How does a small protein take hold of a surface that is part backbone, part grease and part charge? That was the problem posed by our target, a MobA/MobL protein domain-containing protein from Alphaproteobacteria. Its site offered a strand with hydrogen-bonding groups to satisfy, a hydrophobic patch to cover, and arginines and glutamates that would be costly to bury without partners.

Here is the target: MHRPRTCAAGSSAAASAAYRSGSSLFDMLFGRDHDFSNKAGVVHSEVLLPDGAPEQWREREQLWNDVEAAEIRKDAQLAREVEFVILREMPEADGIALARDFVQREFVDVGMVADLNVHWDIGADGLAKPHAHVMLIRD

And here is the starting design, a 90-residue minibinder: MSDMFFRIKLNKGGGDYKLMLRFTPEGILYIAAEPVLLDDVKEILEDLGVDFEIIGEIFDSDDGLEYVLLKAEKVTDETFREVLKAIVSL

The predicted pose of the binder on its target:
């Protein structure tokens, strides 16, 4: 059984991108800012572009507002979200490099735009819970 | 080497779809997929030559969704990566 998406009342690519990156982005579709700039734990935040993608998409606000506009024009949803765990025993810099290399090789090299955000949150048990969250654009 | 876990959310046709992958060092791939994705996942596995079985169904009380559980054995790292890429391209 398919559950319909609510009519975007609580759903927005720009809102998700702002939250995952710990930044503030203006959402042109909803006419408001999504401000998560005080979010802790984001240790790497980068938009990775395949060859031939518009360079202005390195600006996350531009990217996700363009994606939202394109989804309306095409009556389609282009964004995908992937989350994967990074081993906490790995040094932070190595974990970031591993995540970035994985995303580049598996997604960006095959033509997808990727908004990569690596989180190194400390859980209630005092242990790091590192993970990567990737927002992808279907090519 | 420990298990690899992926959580994937696909936003397609006005609806959200979820699935999860667990890949073990022993080469076992588990996929938990919403039923609406089952035919797509089966096609991906068949196209990549991956033998699989449906091992059950679960209901996750935290998200209120049902999932079909698939299991495949003898999956290489390379084949797992190909499955992952095909799934995110749905």
């Amino acid at each position: 059984m398919h559950r319909p998406r609510t009519c975007a009342a609580g759903s927005s690519a720009a809102a998700s991108a702002a939250y995952r990156s710990g930044s503030s982005l203006f959402d042109m579709l909803f006419g408001r800012d999504h401000d998560f700039s005080n979010k802790a734990g984001v240790v790497h935040s980068e938009v990775l572009l395949p060859d031939g993608a518009p360079e202005q998409w390195r600006e996350r606000e531009q990217l996700w507002n363009d994606v939202e506009a394109a989804e309306i024009r095409k009556d389609a949803q282009l964004a995908r979200e992937v989350e994967f765990v990074i081993l906490r025993e790995m040094p932070e810099a190595d974990g970031i490099a591993l995540a970035r290399d994985f995303v580049q090789r598996e997604f960006v090299d095959v033509g997808m735009v990727a908004d990569l955000n690596v989180h190194w949150d400390i859980g209630a048990d005092g242990l790091a819970k590192p993970h990567a969250h990737v927002m992808l654009i279907r090519d | 080497m420990s298990d690899m876990f992926f959580r994937i959310k696909l936003n397609k046709g006005g609806g959200d779809y979820k699935l999860m992958l667990r890949f073990t060092p022993e080469g076992i791939l588990y996929i938990a997929a919403e039923p609406v994705l089952l035919d797509d996942v089966k096609e991906i596995l068949e196209d990549l030559g991956v033998d699989f079985e449906i091992i059950g169904e679960i209901f996750d009380s935290d998200d209120g969704l049902e999932y079909v559980l698939l299991k495949a054995e003898k999956v290489t790292d390379e084949t797992f990566r190909e499955v992952l890429k095909a799934i995110v391209s749905l």

Every structure and outcome here was predicted by a model, and none has been tested experimentally.

At the start, the binder's first strand paired with the target's Glu81 and Glu83, while its second helix lay against the target's Phe102, Glu106 and Phe107. Each mutant made two changes to the best design so far and was compared with it.

## Mutant 1: positions 6 and 88

Changing the binder's Phe6 to His and Val88 to Gln decreased predicted affinity sharply. Phe6 had rested against the target's Phe84 and Phe102, and Val88 against its Phe107, Met112 and Leu136. The mutant could not be placed reliably, so we had no new contacts to read. Polar groups probably paid for shedding water with little to gain among these oily neighbours, though either change could have been responsible. The starting design stayed.

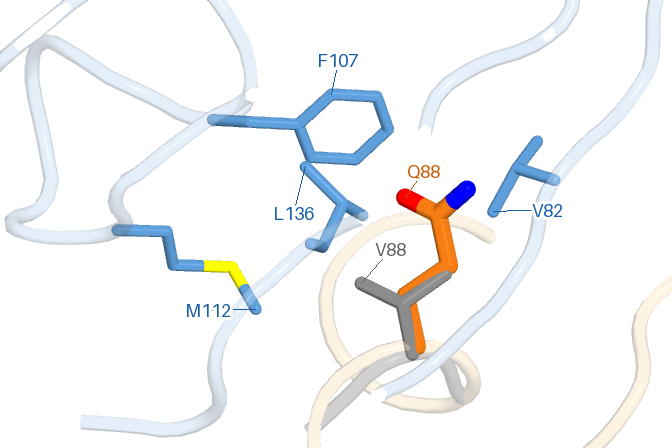
Val88 to Gln, laid onto the earlier pose near the target's Val82, Phe107, Met112 and Leu136, with the old side chain gray, the new one orange and target residues blue. Each close-up shows one of several predicted models, with close polar atoms joined by dashes; only those that persist from model to model count as bonds in the text.

## Mutant 2: positions 7 and 15

Arg7 to Met with Gly15 to His was predicted to be deleterious. Met7 preserved the backbone pairing with the target's Glu83 and added packing against it. Gly15 had grazed the target's Arg5 and Gln77, whereas His15 grazed its Pro4. These small differences did not explain the loss, and neither change was kept.

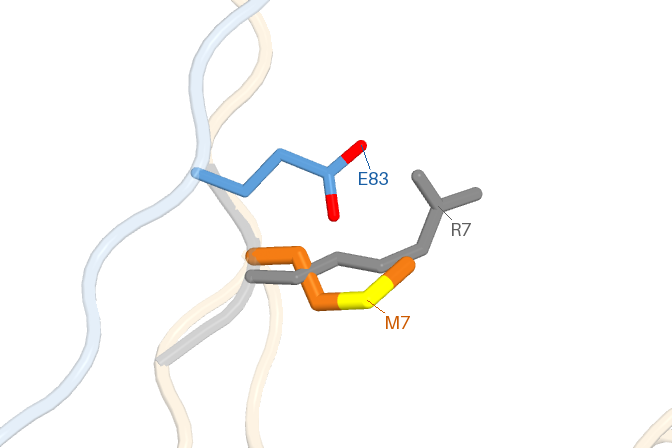
Arg7 to Met beside the target's Glu83.

## Mutant 3: positions 10 and 90

With Leu10 to His and Leu90 to Lys, predicted affinity decreased. Both leucines had engaged the target's Arg80, Leu10 by packing and Leu90 through a backbone hydrogen bond. His10 hardly reached it, and Lys90 only skimmed the target's Arg80 and Arg138, where another positive charge may have been unwelcome. New contacts from the binder's Met1 and Asn11 did not compensate, and the leucines stayed.

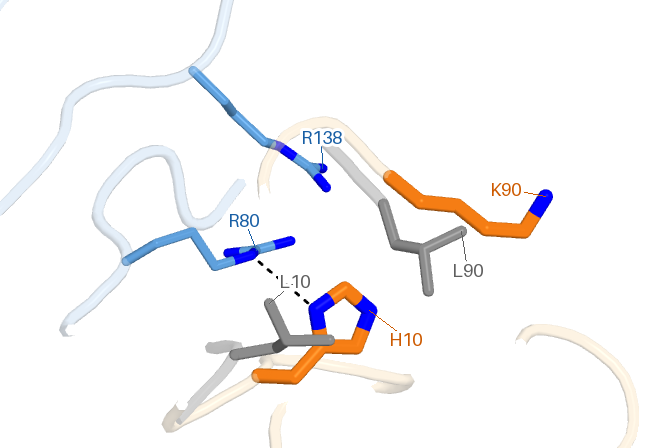
Leu90 to Lys and Leu10 to His, with the target's Arg80 and Arg138.

## Mutant 4: positions 10 and 11

Leu10 to Val and Asn11 to Met also lowered predicted affinity. The shorter Val10 lost touch with the target. Met11 packed against the target's Gln77 and Arg80, but lacked Asn11's backbone hydrogen bond to Arg80. A looser hold on that arginine may have outweighed the packing gained elsewhere by the binder's Met1, Arg7 and Asp16. The pair was dropped.

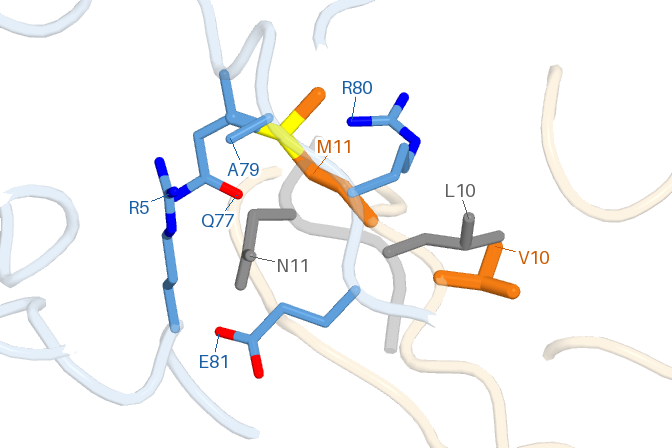
Asn11 to Met and Leu10 to Val near the target's Arg5, Gln77, Ala79, Arg80 and Glu81.

## Mutant 5: positions 5 and 15

The combination of Phe5 to Trp and Gly15 to Lys was predicted to be deleterious. Despite its larger ring, Trp5 merely brushed the target's Glu83, Phe84 and Val85, as Phe5 had. Lys15 found no lasting partner. Its charge might have suited the nearby target Arg5 poorly, but the contacts gave no clear explanation. We still had the starting design.

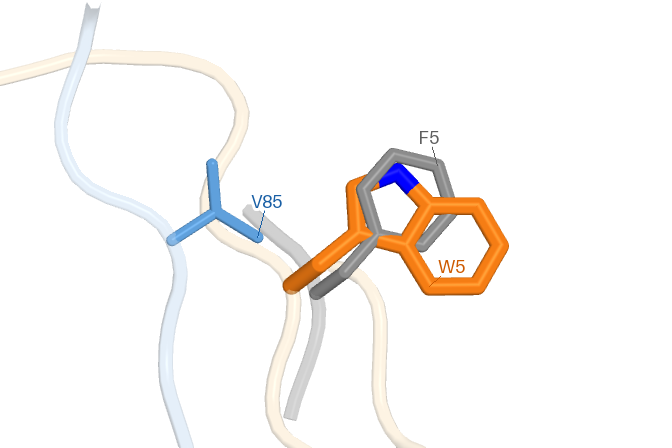
Phe5 to Trp beside the target's Val85.

## Mutant 6: positions 65 and 89

Leu65 to Ile with Ser89 to Asn increased predicted affinity. Ile65 lay against the target's Arg3 just as leucine had. Ser89, at the end of the binder's second helix, had only grazed the target's Arg138. Asn89 made a backbone hydrogen bond with that residue and also bonded to the backbone of the target's Asp139, plausibly helped by its longer reach and amide group. The binder's Asn11 gained a hydrogen bond to the target's Gln77 too. Both changes were carried forward.

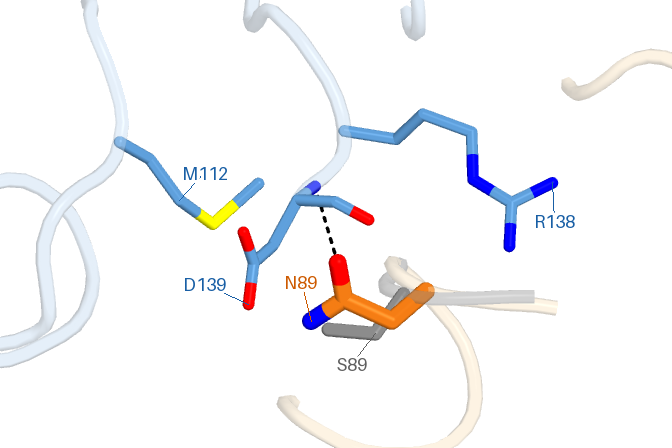
Ser89 to Asn with the target's Met112, Arg138 and Asp139.

## Mutant 7: positions 81 and 89

Predicted affinity fell steeply with Arg81 to Gln and Asn89 to Val. The binder's Arg81 had formed a salt bridge with the target's Glu106; Gln81 still packed there but offered only an uncharged hydrogen bond. Val89 lost the bonds to the target's Arg138 and Asp139. Polar anchoring had thus weakened at two places along one helix, a likely cause that we could not apportion. Mutant 6 remained the best design so far.

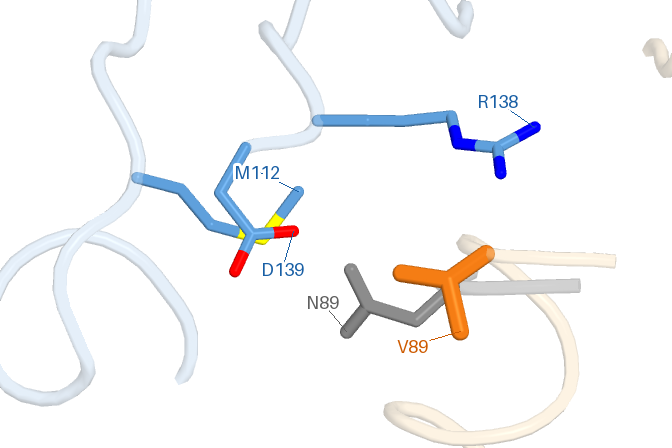
Asn89 to Val near the target's Met112, Arg138 and Asp139.

## Mutant 8: positions 85 and 90

Lys85 to Arg and Leu90 to Phe were together predicted to be neutral. Where Lys85 had just brushed the target's Val110, Arg85 packed against it and formed a salt bridge with the target's Glu106. Phe90 retained the backbone hydrogen bond to the target's Arg80, while the binder's Leu10 lost its packing there and its Met4 met the target's Phe102. Gains and losses may have cancelled, and neither change was kept.

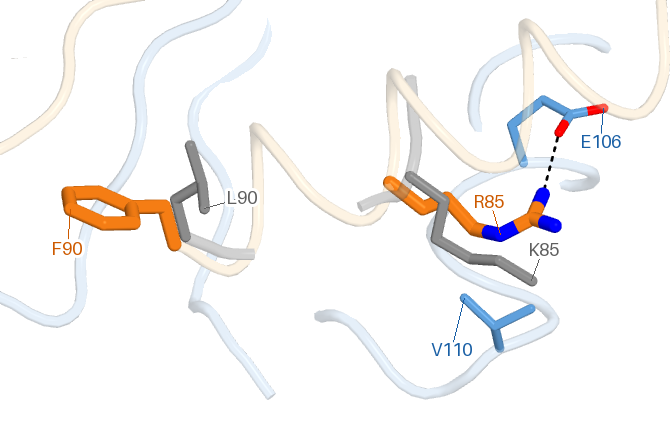
Leu90 to Phe and Lys85 to Arg, with the target's Glu106 and Val110.

## Mutant 9: positions 11 and 15

Asn11 to Pro with Gly15 to Glu brought a large increase in predicted affinity. Pro11 gave up asparagine's hydrogen bond to the target's Gln77 and packed against both Gln77 and Arg80. Met11 had touched those same residues, so proline's advantage may have been its ring, which restricts the backbone. Glu15, like glycine, scarcely reached Gln77. The binder's Lys85 gained a salt bridge to the target's Glu106, while its Lys9 lost one to the target's Glu81. This became the best design so far.

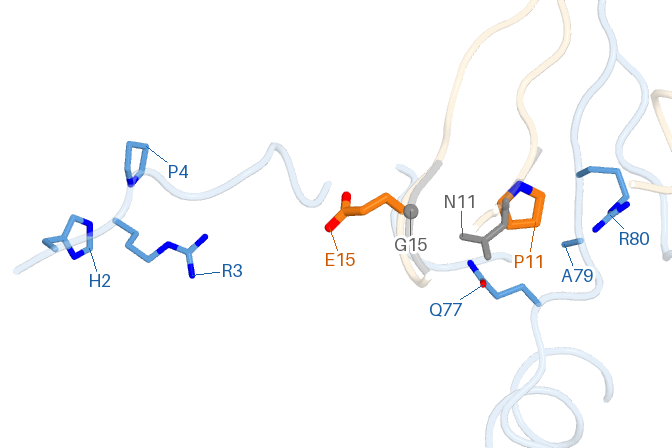
Asn11 to Pro and Gly15 to Glu near the target's His2, Arg3, Pro4, Gln77, Ala79 and Arg80.

## Mutant 10: positions 18 and 56

Lys18 to Thr and Gly56 to Asp were predicted to be beneficial as a pair. Neither position held a contact with the target before or after, and the salt bridges simply switched back, with the binder's Lys9 regaining its partner and Lys85 losing its own. The contacts therefore left the gain unexplained. Threonine's liking for strands, or a more negative binder facing an arginine-rich site, might have contributed. Both changes were retained.

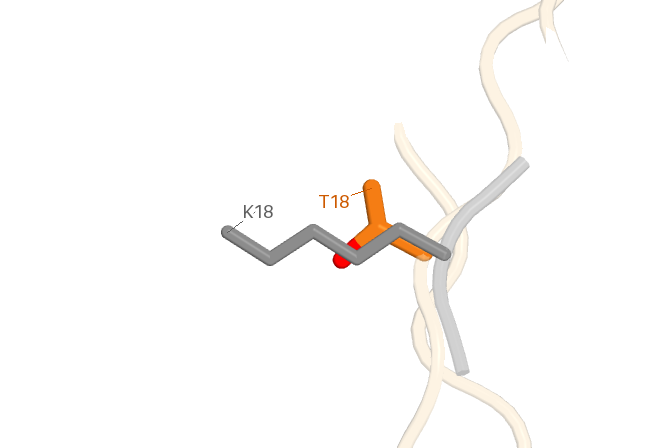
Lys18 to Thr, with no target residue close enough to be drawn.

## Mutant 11: positions 9 and 30

Lys9 to Arg with Tyr30 to Phe left predicted affinity essentially unchanged. Arg9 reproduced lysine's backbone pairing, packing and salt bridge with the target's Glu81, along with its closeness to the target's like-charged Arg20. Position 30 stayed out of contact. Either positive side chain seemed to serve, and we continued with mutant 10.

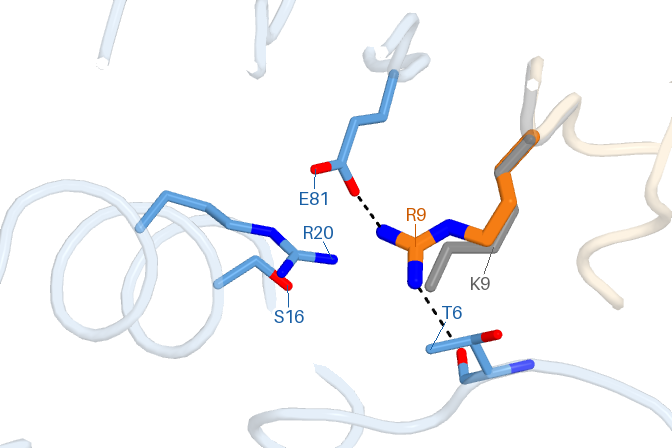
Lys9 to Arg among the target's Thr6, Ser16, Arg20 and Glu81.

## Mutant 12: positions 11 and 62

Changing Pro11 to Asn and Asp62 to Ser was predicted to be strongly deleterious. Asn11 recovered its hydrogen bond to the target's Gln77 but did not pack against Arg80, and the binder's Gly13 and Gly14 lost their backbone bonds to Gln77. New bonds to the target's Arg3 did not make up for this. Since position 62 made no steady contact either way, I would infer that proline had been organizing the neighbouring loop, although it was never tested alone. Pro11 and Asp62 stayed.

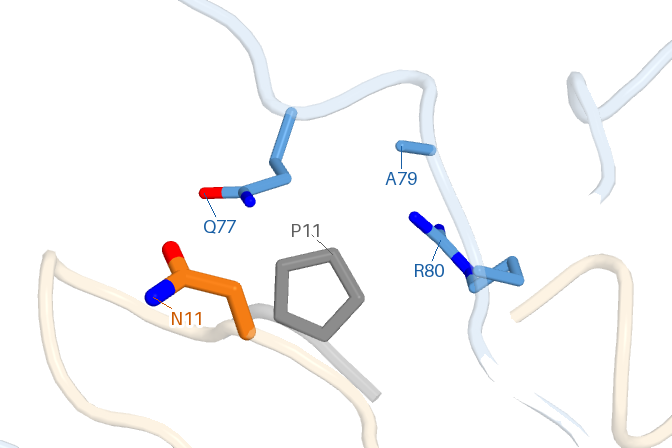
Pro11 to Asn beside the target's Gln77, Ala79 and Arg80.

## Mutant 13: positions 12 and 62

Lys12 to Gln with Asp62 to His was predicted to be neutral. Both versions of residue 12 only skimmed the target's Gln77, and His62 remained clear of the target. Elsewhere, the binder's Glu34 gained a salt bridge to the target's Arg3, while its Lys9 lost packing and its Gly14 a hydrogen bond. Neither change was adopted, but tolerating the loss of Asp62 pointed further toward proline as the explanation for mutant 12.

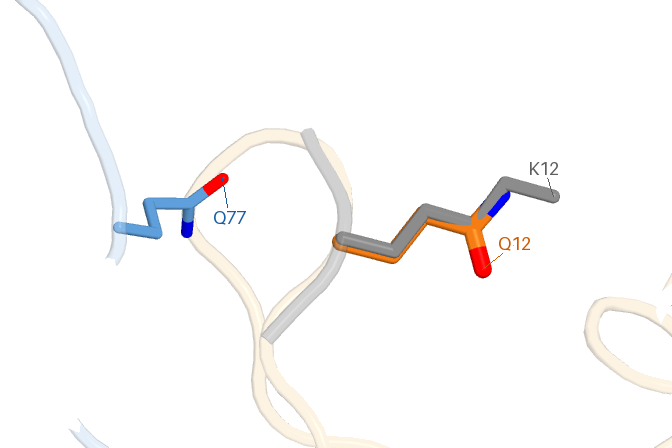
Lys12 to Gln next to the target's Gln77.

## Mutant 14: positions 5 and 61

Predicted affinity held steady with Phe5 to Met and Ser61 to Tyr. Phe5 by now paired with the backbone of the target's Val85 and packed against it, and Met5 did both, suggesting that an aromatic ring was unnecessary. Tyr61, like serine, had no lasting target contact. The best design so far stood.

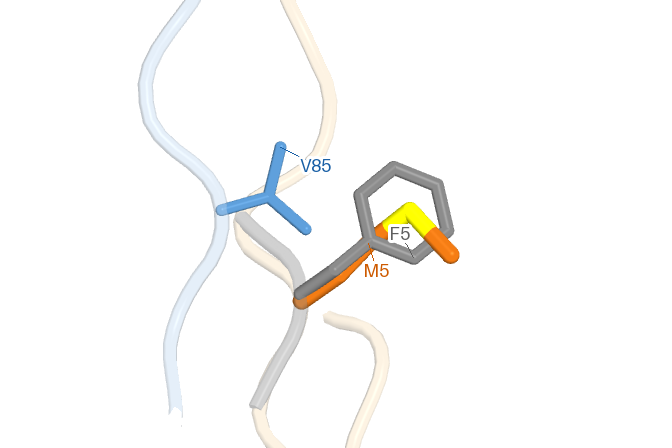
Phe5 to Met beside the target's Val85.

## Mutant 15: positions 17 and 90

Tyr17 to Met and Leu90 to Val made little difference to predicted affinity. Met17 lost tyrosine's packing on the target's Arg5. The binder's Lys9 also lost its salt bridge and packing, and its Gly13 a hydrogen bond, so these seemed individually dispensable. Val90 kept the backbone bond to the target's Arg80, as leucine and phenylalanine had. Neither change was taken up.

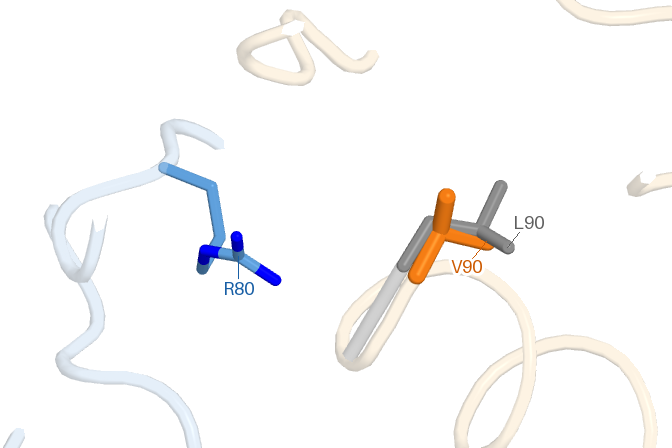
Leu90 to Val near the target's Arg80.

## Mutant 16: positions 7 and 15

Arg7 to His together with Glu15 to Gln was predicted to be neutral. His7 maintained the backbone pairing with the target's Glu83, and Gln15 packed against the target's Arg5, which glutamate had only brushed. A negative charge at position 15 thus appeared unnecessary. The pair was not kept.

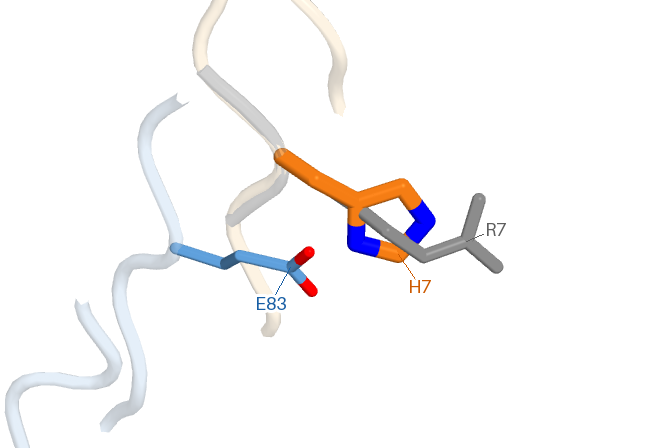
Arg7 to His beside the target's Glu83.

## What the target wants

The best design overall was mutant 10, with a predicted affinity far above that of the start and a confidently modelled interface. It carried Asn11 to Pro, Gly15 to Glu, Lys18 to Thr, Gly56 to Asp, Leu65 to Ile and Ser89 to Asn.

Here is its sequence: MSDMFFRIKLPKGGEDYTLMLRFTPEGILYIAAEPVLLDDVKEILEDLGVDFEIIDEIFDSDDGIEYVLLKAEKVTDETFREVLKAIVNL

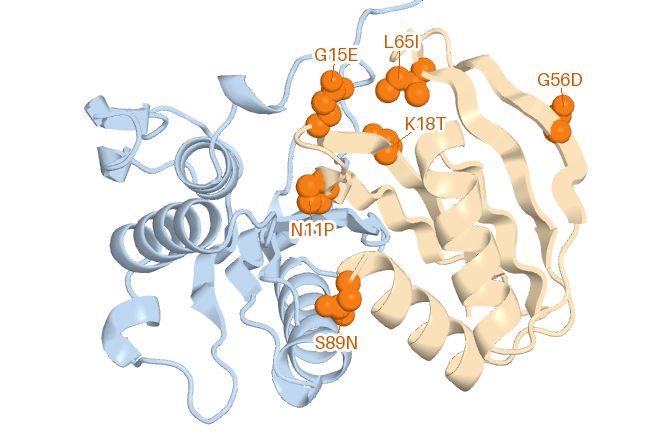
The final complex, with the target pale blue, the binder pale orange and side chains that differ from the start as orange spheres.

With the caution that changes always came in pairs, the predictions favored a binder strand pairing through residues 5, 7 and 9 with the target's Val85, Glu83 and Glu81, with some freedom in those side chains. They favored hydrophobic residues, the binder's Phe6, Leu84 and Val88, over the patch around the target's Phe102 and Phe107.

At the edges, they favored Leu10 and a rigid Pro11 against the target's Arg80, with the following loop bonded to its Gln77. On the binder's helix, they favored a positive Arg81 facing the target's Glu106 and a hydrogen-bonding Asn89 by its Arg138 and Asp139, followed by a nonpolar residue 90.

The predictions argued against polar side chains in the hydrophobic patch, against giving up the proline, and against weakening the helix's polar anchors. More tentatively, they disfavored histidine or valine at binder position 10, histidine or lysine at 15, and lysine at 90, all near the target's arginines.